# Substitutions in a minibinder against a bacterial RNA-directed DNA polymerase

The target was a bacterial RNA-directed DNA polymerase, or possibly one domain of it.

Target sequence: MSQNIPTLLMNSLKLPYFETIEELSELTRLSTQLLYCLSTKTSKYYMIKKIPKKNGGLRELSIPSYTLRIVQRWILTEILNKILPSDRAMAFRKGKDFGHKQNAFYHANTLYGLSIDIKDFFPSITVNKVYTIFSTLGYNSFAATILTNLCTLEGKLPQGSPCSPAISNIICSSLDRRFVGLCEKRGIRYSRYADDMYFSCDDKILLLKNFPIITRIVESEGFILNTRKVHFHTPSNKKQITGITVSPTNIEDYVELKAPRTLKQKIRAEIFTCLISGQYQNKDHILGEIAYVNFIEKENKSKYLERIKNYIGKQLIKIQLFPELVMSILLKKKISLNIWNE

Starting binder sequence: MSKREKDFVKDLKEFVILYKGFEGDREEAVEGIKQAFEELLEDALFTEEEIARILEEFKELFKEEGYKLKVKAKVKDKGNGKQKVKVKMKIKR

Predicted complex (target, then binder):
Amino acid sequence: MSQNIPTLLMNSLKLPYFETIEELSELTRLSTQLLYCLSTKTSKYYMIKKIPKKNGGLRELSIPSYTLRIVQRWILTEILNKILPSDRAMAFRKGKDFGHKQNAFYHANTLYGLSIDIKDFFPSITVNKVYTIFSTLGYNSFAATILTNLCTLEGKLPQGSPCSPAISNIICSSLDRRFVGLCEKRGIRYSRYADDMYFSCDDKILLLKNFPIITRIVESEGFILNTRKVHFHTPSNKKQITGITVSPTNIEDYVELKAPRTLKQKIRAEIFTCLISGQYQNKDHILGEIAYVNFIEKENKSKYLERIKNYIGKQLIKIQLFPELVMSILLKKKISLNIWNE
Amino acid sequence: MSKREKDFVKDLKEFVILYKGFEGDREEAVEGIKQAFEELLEDALFTEEEIARILEEFKELFKEEGYKLKVKAKVKDKGNGKQKVKVKMKIKR
């Protein structure tokens, strides 16, 4: 047992305490040699994949190997998930008080909005910021270094680690606290969805006046604002918050929330492909997307599930009535002939 | 086997536990275990004879849990007391 005593904070959060790699080995039930390799040679335990974006750029994913990912999930479960982020952080949270729907609802009854975005969010979260999390919790320099190395890649927060979402919300706690302080005394609503921040109120001039202060706060926290993604919303244009459209109704103080049109179009296309091919390998994925849209639009007058059922019925009729069109589509798309053997 | 070899083999049980507990693509688990095992062997600096005995014991650890481990290791002496180890690994039920 170590001669040091865990801090009051560590005890109140019930954090695992260690000062040596042997103690970490006991806590994780992994050998000291494996933990040493993972924490000192961390980059060897990532596979880098670059996936094309729609607009011609590349998205870089850093996929941790199984052994590294197990340790990262232990850190997430036993340490990071016990640190409560701001209640204004809507992304990477569980429960009905968070997420895309609640984020949009929170801003639904205000006239003006300001949307801003952090450039290169995860890469801007450096090893020094991650280390400060663990050192502030009470881990000594050795333990904080080990934990930091396990959670970072090449000095930065990687896109693909199970720890990165939680770390990002913890790091933004100071940013969120400063924006809450700025906004509450001015009657401005503030929320953050990962790297996207939204400010709303009924006073147009108030939002515009505070934009320079908002910019300075973002920059003082070590982030760079993406100036191409600064958007100002007025009553004369569509109110869209993290992809969700807020639509007014004839009932006072009641709005309808609508999922992204592009997602609904994608779902219909995926359903059509399944129906015409007879291949349903993507069924669970499509059902998950349908469930998400239904969750967002559940309180709306027009029920999404009924619209999807009607769409399926119409496509089945078309398939039965126009077999030549179906065959033409199959040949054009080079869809597998395995559908004929189901 | 030497005490050093026995201690090393004892730690290899962690890979059997990790393989049993994986709930995704089994090939991903094998690749991660293979890579970690290579790094452990490179740091330990065993002779080829010691590695051969370790591989047989590693196979037995998986066999006890109902798996067949196919494993080979090649050692390249890099000089200055360092060596490179390359492992090929497959695991079946």

All structures and binding effects described here were predicted by computation, and none was measured.

## Helix 2 and the loop before it

Judged against the starting sequence, the binder substitution A29I was predicted to confer greatly diminished binding. A29, in helix 2, had no consistent contact with the target, and the isoleucine mutant could not be placed on the target reliably. A bulky, β-branched side chain may have needed more room than this position offered.

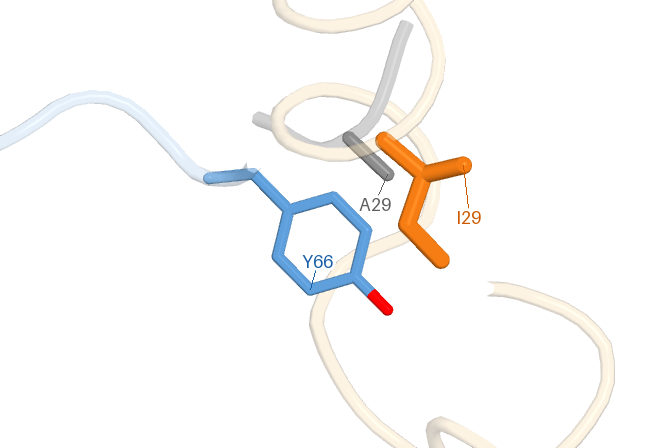
A29I is shown near target Y66, with the mutant overlaid on the parent's pose, the old side chain gray, the new one orange and the target residue blue. In every panel, a dashed line is a polar contact in that particular model; some don't hold up in repeat predictions, and the text doesn't count them.

With A29Y, predicted binding weakened sharply. An aromatic ring in place of the alanine methyl group likewise left the binder without a well-defined bound position. Two large side chains of different shape had fared alike, which suggested a limit on size. The starting design remained the parent sequence.

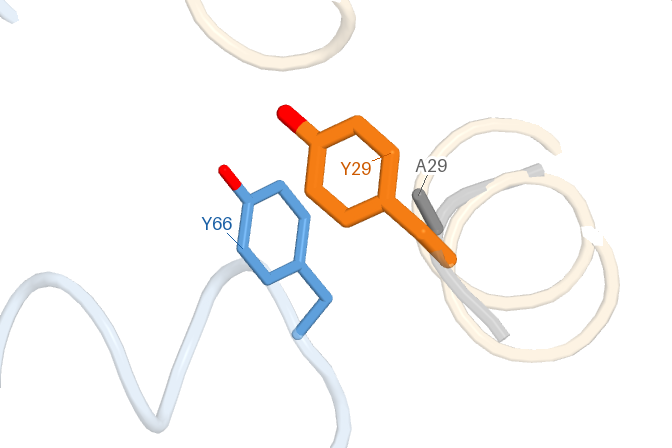
A29Y is shown near target Y66, with the mutant overlaid on the parent's pose.

Swapping in E39D, farther along helix 2, made the design a stronger binder in the prediction. The glutamate had held no stable contact. In a shifted pose, the aspartate formed a salt bridge with target K44, hydrogen-bonded to target Y45 and lay against target C37 and K44. Aspartate carries the same charge on a side chain one methylene shorter, so the gain probably came from where the carboxylate sat. This mutant became the parent sequence.

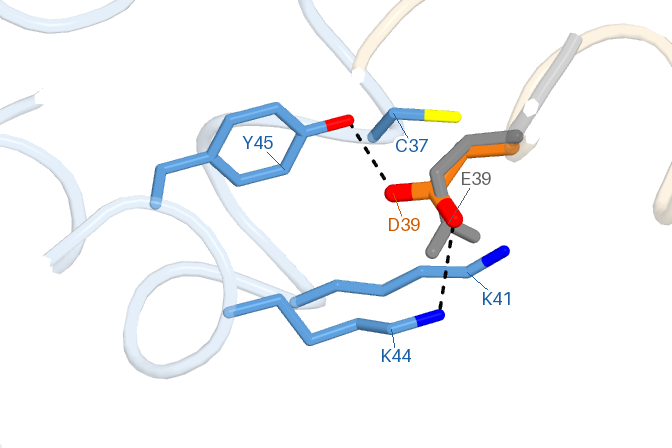
E39D is shown with target C37, K41, K44 and Y45.

Relative to the new parent sequence, F22Y, in the loop between helices 1 and 2, conferred diminished binding in the model. The phenylalanine had rested against target Y66. Tyrosine kept that contact and added a hydrogen bond to target R69, so the contacts alone did not explain the loss. One possibility was that the new bond did not repay the cost of stripping water from the polar groups involved.

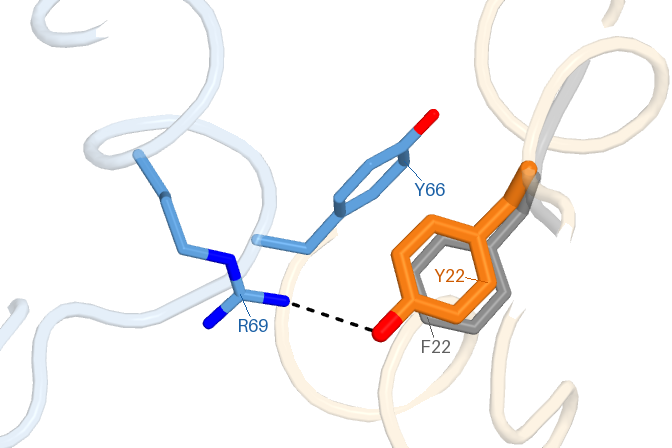
F22Y is shown with target Y66 and R69.

With E42D, in helix 2, computed binding fell steeply. E42 had only grazed target K44, yet the mutant had no dependable placement on the target. So faint a contact hardly accounted for the effect, although aspartate's shorter reach and lower helix propensity could have contributed. The exchange that had helped at position 39 did not transfer to the next helical turn, and E42 was kept.

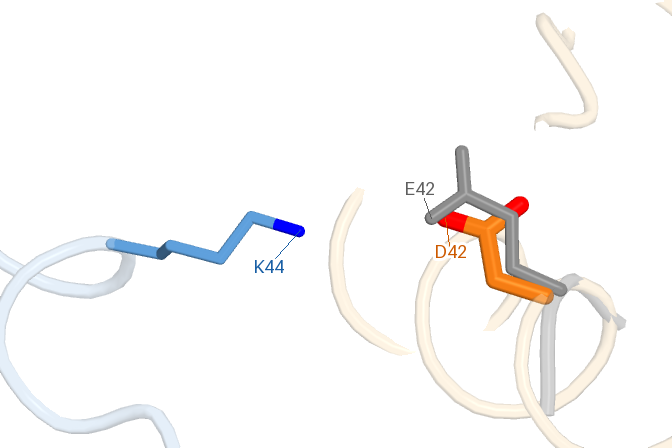
E42D is shown near target K44, with the mutant overlaid on the parent's pose.

Swapping in F22A left the design a much stronger predicted binder. Alanine still met target Y66, as the phenylalanine had. Elsewhere, binder L18 gained a contact with target L30, while binder D39 lost its contact with target C37. Read alongside F22Y, this suggested that a large ring in the loop hindered the seating of helix 1 on nearby hydrophobic surface. The substitution was carried forward, so the parent sequence now held E39D and F22A.

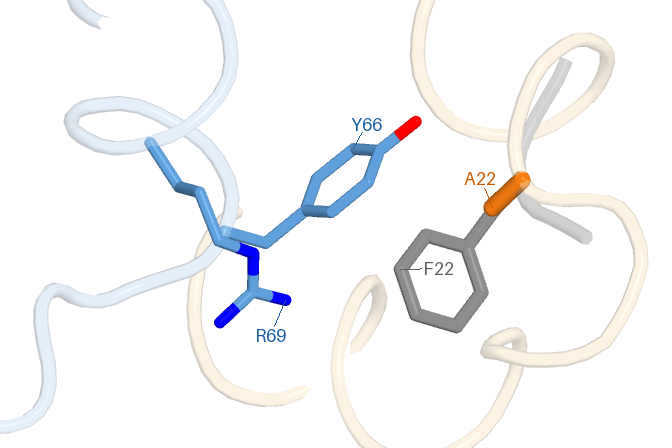
F22A is shown with target Y66 and R69.

## Helix 1 beside target S31 and Y66

Judged against this parent sequence, E14N in helix 1 was predicted to diminish binding severely. E14 had hydrogen-bonded to both the backbone and the side chain of target S31 while lying against target S31 and L34. No trustworthy bound arrangement emerged for the mutant. Asparagine is shorter and uncharged, and it probably could not reproduce the glutamate's hold on that target loop.

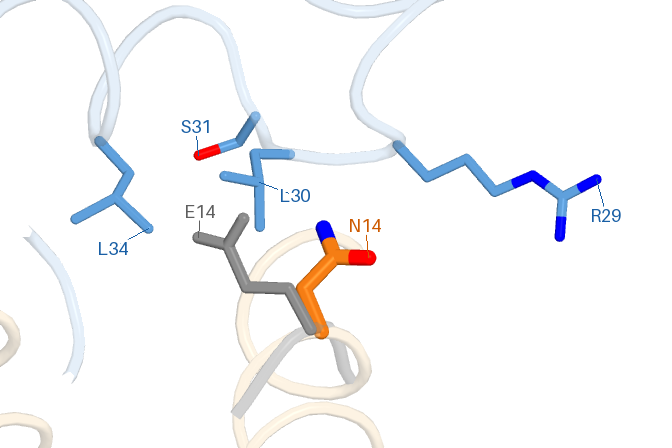
E14N is shown with target R29, L30, S31 and L34, with the mutant overlaid on the parent's pose.

With G21S, at the end of helix 1, predicted binding held about steady. Serine, like glycine, only brushed target Y66. The backbone of binder A22 picked up a hydrogen bond to that tyrosine, but this brought no clear advantage. The position appeared to tolerate a small side chain, and the parent sequence retained glycine.

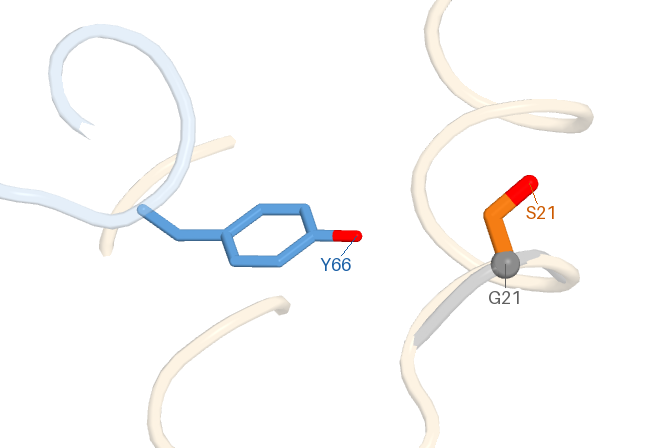
G21S is shown with target Y66.

## The acidic side chains at binder positions 39 and 14

Swapping in D39E, which restored the starting residue, made the design a far weaker binder in the model. The aspartate's salt bridge with target K44 and hydrogen bond to target Y45 were lost. The pose shifted, and the glutamate instead lay against target K209 and paired with its charge. A negative charge was apparently not enough at this position unless it was held at the aspartate's distance from the helix.

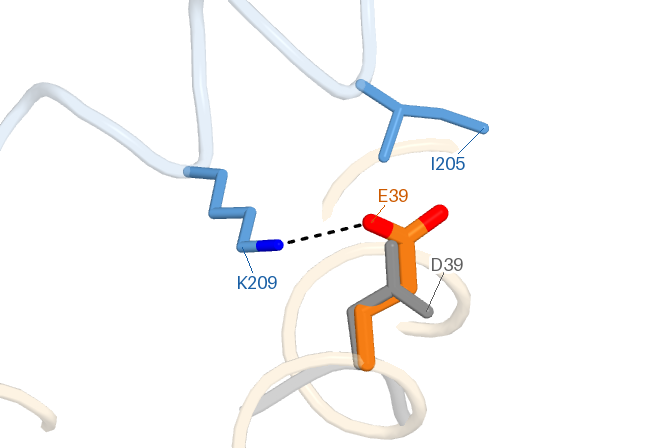
D39E is shown with target I205 and K209, with the parent overlaid on the mutant's pose.

Compared with the parent sequence, D39I conferred much poorer predicted binding. Isoleucine stayed at the same patch and made nonpolar contact with target C37, K44 and Y45, but it could supply neither the salt bridge nor the hydrogen bond of aspartate. Filling the space seemed to be no substitute for complementing the lysine's charge and the tyrosine's hydroxyl group.

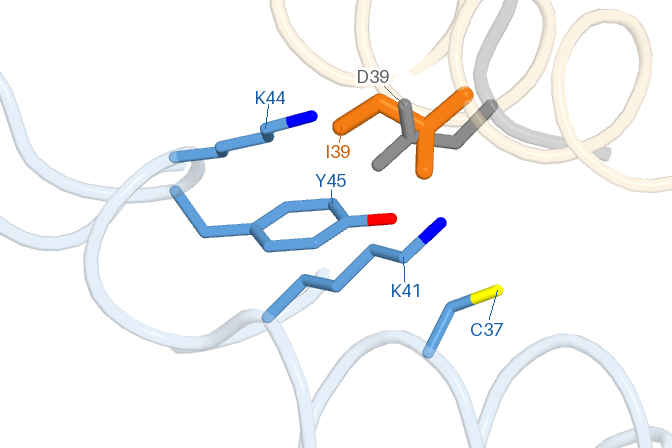
D39I is shown with target C37, K41, K44 and Y45.

With E14P, modelled binding weakened greatly. The glutamate's hydrogen bonds to target S31 disappeared, and the binder adopted a different pose in which the proline sat against target F211, P212 and T215. Like asparagine, proline lacks the carboxylate, and having no backbone NH it may also have distorted helix 1. Its new contacts were best read as a sign that the original site had been lost.

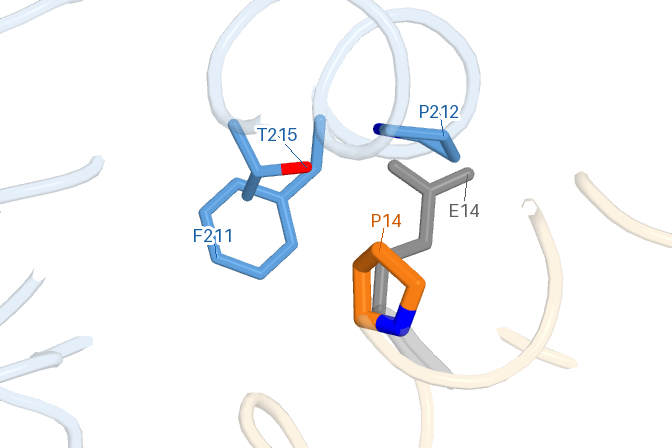
E14P is shown with target F211, P212 and T215, with the parent overlaid on the mutant's pose.

Swapping in D39A was expected to leave a much weaker binder. The polar links to target K44 and Y45 were gone, and in a shifted pose the alanine made only glancing contact with target I205 and K209. Binder Q35 also lost its hydrogen bond to the backbone of target K44 and its contact with target Y45. The aspartate therefore seemed to hold the neighbouring turn of helix 2 in register too. Both D39 and E14 stayed in the parent sequence.

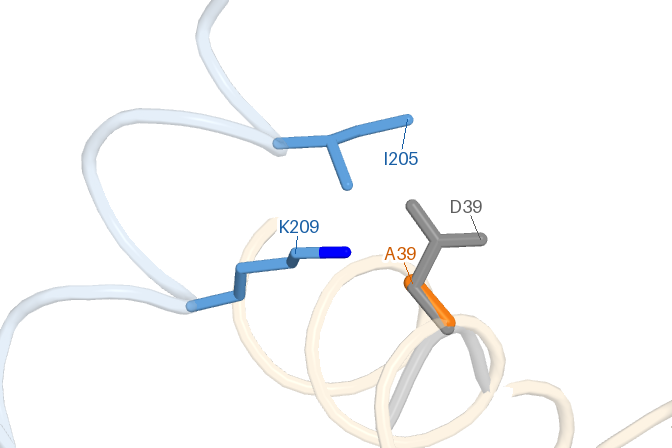
D39A is shown with target I205 and K209, with the parent overlaid on the mutant's pose.

## The target-facing side of helix 2

Judged against the parent sequence, Q35K conferred essentially no change in predicted binding. Glutamine had hydrogen-bonded to the backbone of target K44 and leaned on target Y45. Lysine gave up the hydrogen bond but lay along both residues, and its long aliphatic stem may have made up the difference. The substitution was not carried forward.

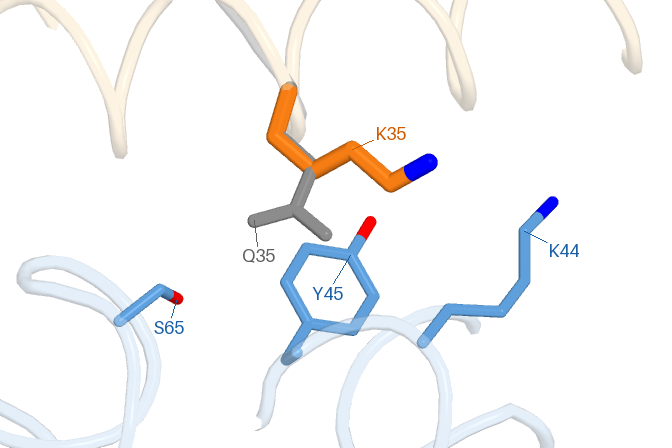
Q35K is shown with target K44, Y45 and S65.

With G32I, computed binding dropped sharply. Glycine had skimmed target S65, Y66 and T67, whereas the mutant took up another pose, with isoleucine against target Y112, K204, I205 and F232. Glycine lets a helix approach a surface closely, and a branched side chain probably could not fit in that gap. Light contact here had not meant that there was room to spare.

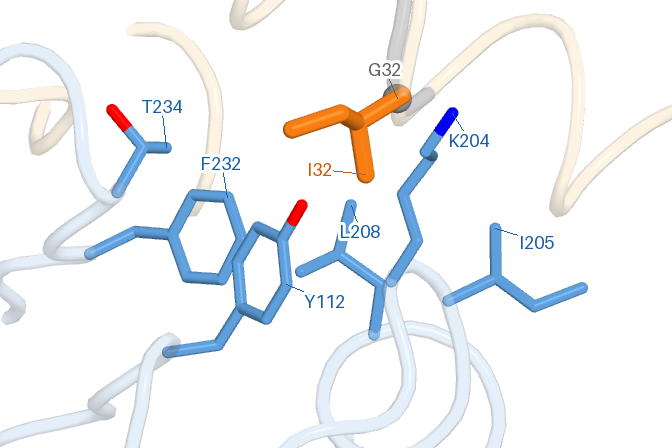
G32I is shown with target Y112, K204, I205, L208, F232 and T234, with the parent overlaid on the mutant's pose.

Swapping in D39F produced a far weaker binder in the prediction. Phenylalanine removed the carboxylate that had engaged target K44 and Y45, and the mutant's position on the target was uncertain. The ring may have crowded the site, but since alanine had also fared badly, the simpler explanation was the loss of a precisely placed acidic group.

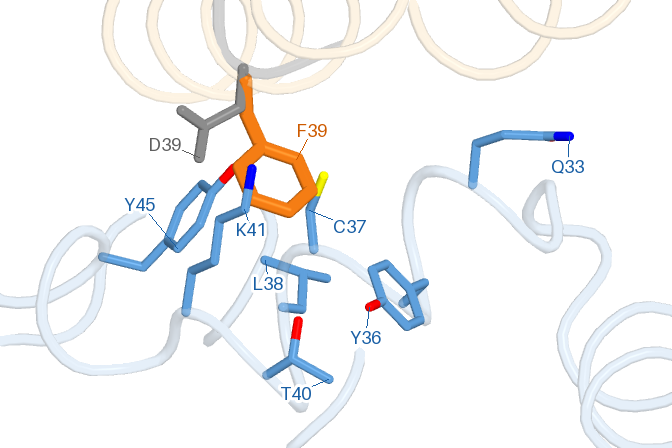
D39F is shown with target Q33, Y36, C37, L38, T40, K41 and Y45, with the mutant overlaid on the parent's pose.

## The target-facing side of helix 1

Relative to the parent sequence, D11L was predicted to confer greatly diminished binding. Aspartate had sat against target S31, while leucine met target Q33 in a shifted pose. Binder L18 also lost its contacts with target L30 and Y66, including its backbone hydrogen bond to the tyrosine. The larger, nonpolar side chain may have displaced helix 1 enough to undo the packing two turns away.

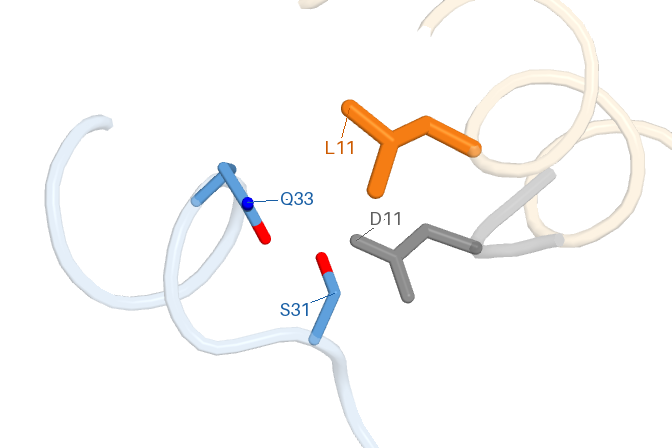
D11L is shown with target S31 and Q33.

With L18P, predicted binding weakened severely. Leucine had nestled among target L30, Y66 and I70, with its backbone hydrogen-bonded to Y66, and the mutant yielded no reliable complex. Proline both removed much of the hydrophobic side chain and was likely to disrupt the helix, and this mutant could not separate the two effects. The parent sequence was unchanged.

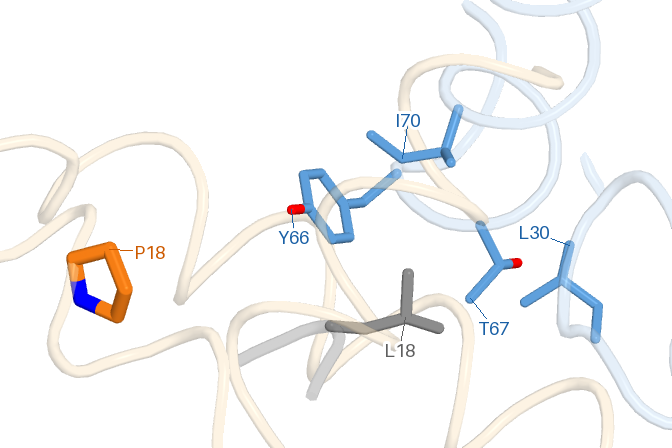
L18P is shown with target L30, Y66, T67 and I70, with the mutant overlaid on the parent's pose.

## The interface as a whole

The best design of the series combined F22A and E39D. It was predicted to bind far better than the starting sequence, and its interface was modelled with confidence.

Final binder sequence: MSKREKDFVKDLKEFVILYKGAEGDREEAVEGIKQAFEDLLEDALFTEEEIARILEEFKELFKEEGYKLKVKAKVKDKGNGKQKVKVKMKIKR

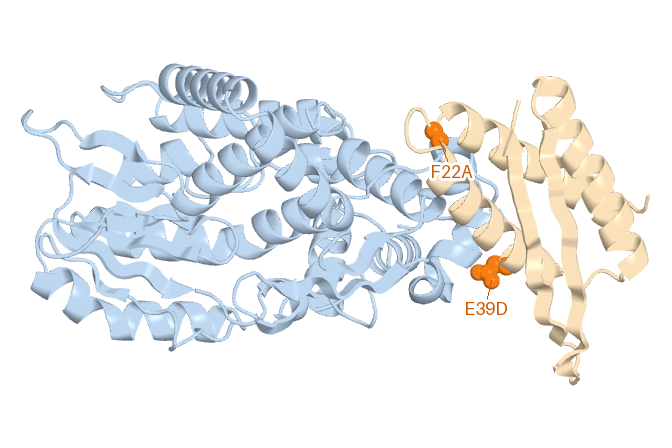
The whole final complex is shown with the target pale blue, the binder pale orange and the side chains changed by F22A and E39D as orange spheres.

The predictions favored a binder that paired hydrophobic contact with precisely placed acidic side chains. On helix 1, L18 occupied the patch formed by target L30, Y66 and I70, while E14 hydrogen-bonded to target S31 and D11 rested against the same serine. On helix 2, position 39 called for aspartate facing target K44 and Y45, and glutamate, alanine, isoleucine and phenylalanine all fell well short. Salt bridges from binder E28 to target R69 and from binder D43 to target K41, along with binder L40 against target Q33, added to the modelled interface, although those binder positions were not varied.

Near target Y66 the predictions favored small binder residues: alanine at 22, glycine at 32 and alanine at 29, which contacted that tyrosine in the final complex. Serine at 21 and lysine at 35 were tolerated without clear gain. The predictions argued against bulky side chains at 22, 29 and 32, leucine at 11, proline at 14 or 18, and shorter replacements for the glutamates at 14 and 42.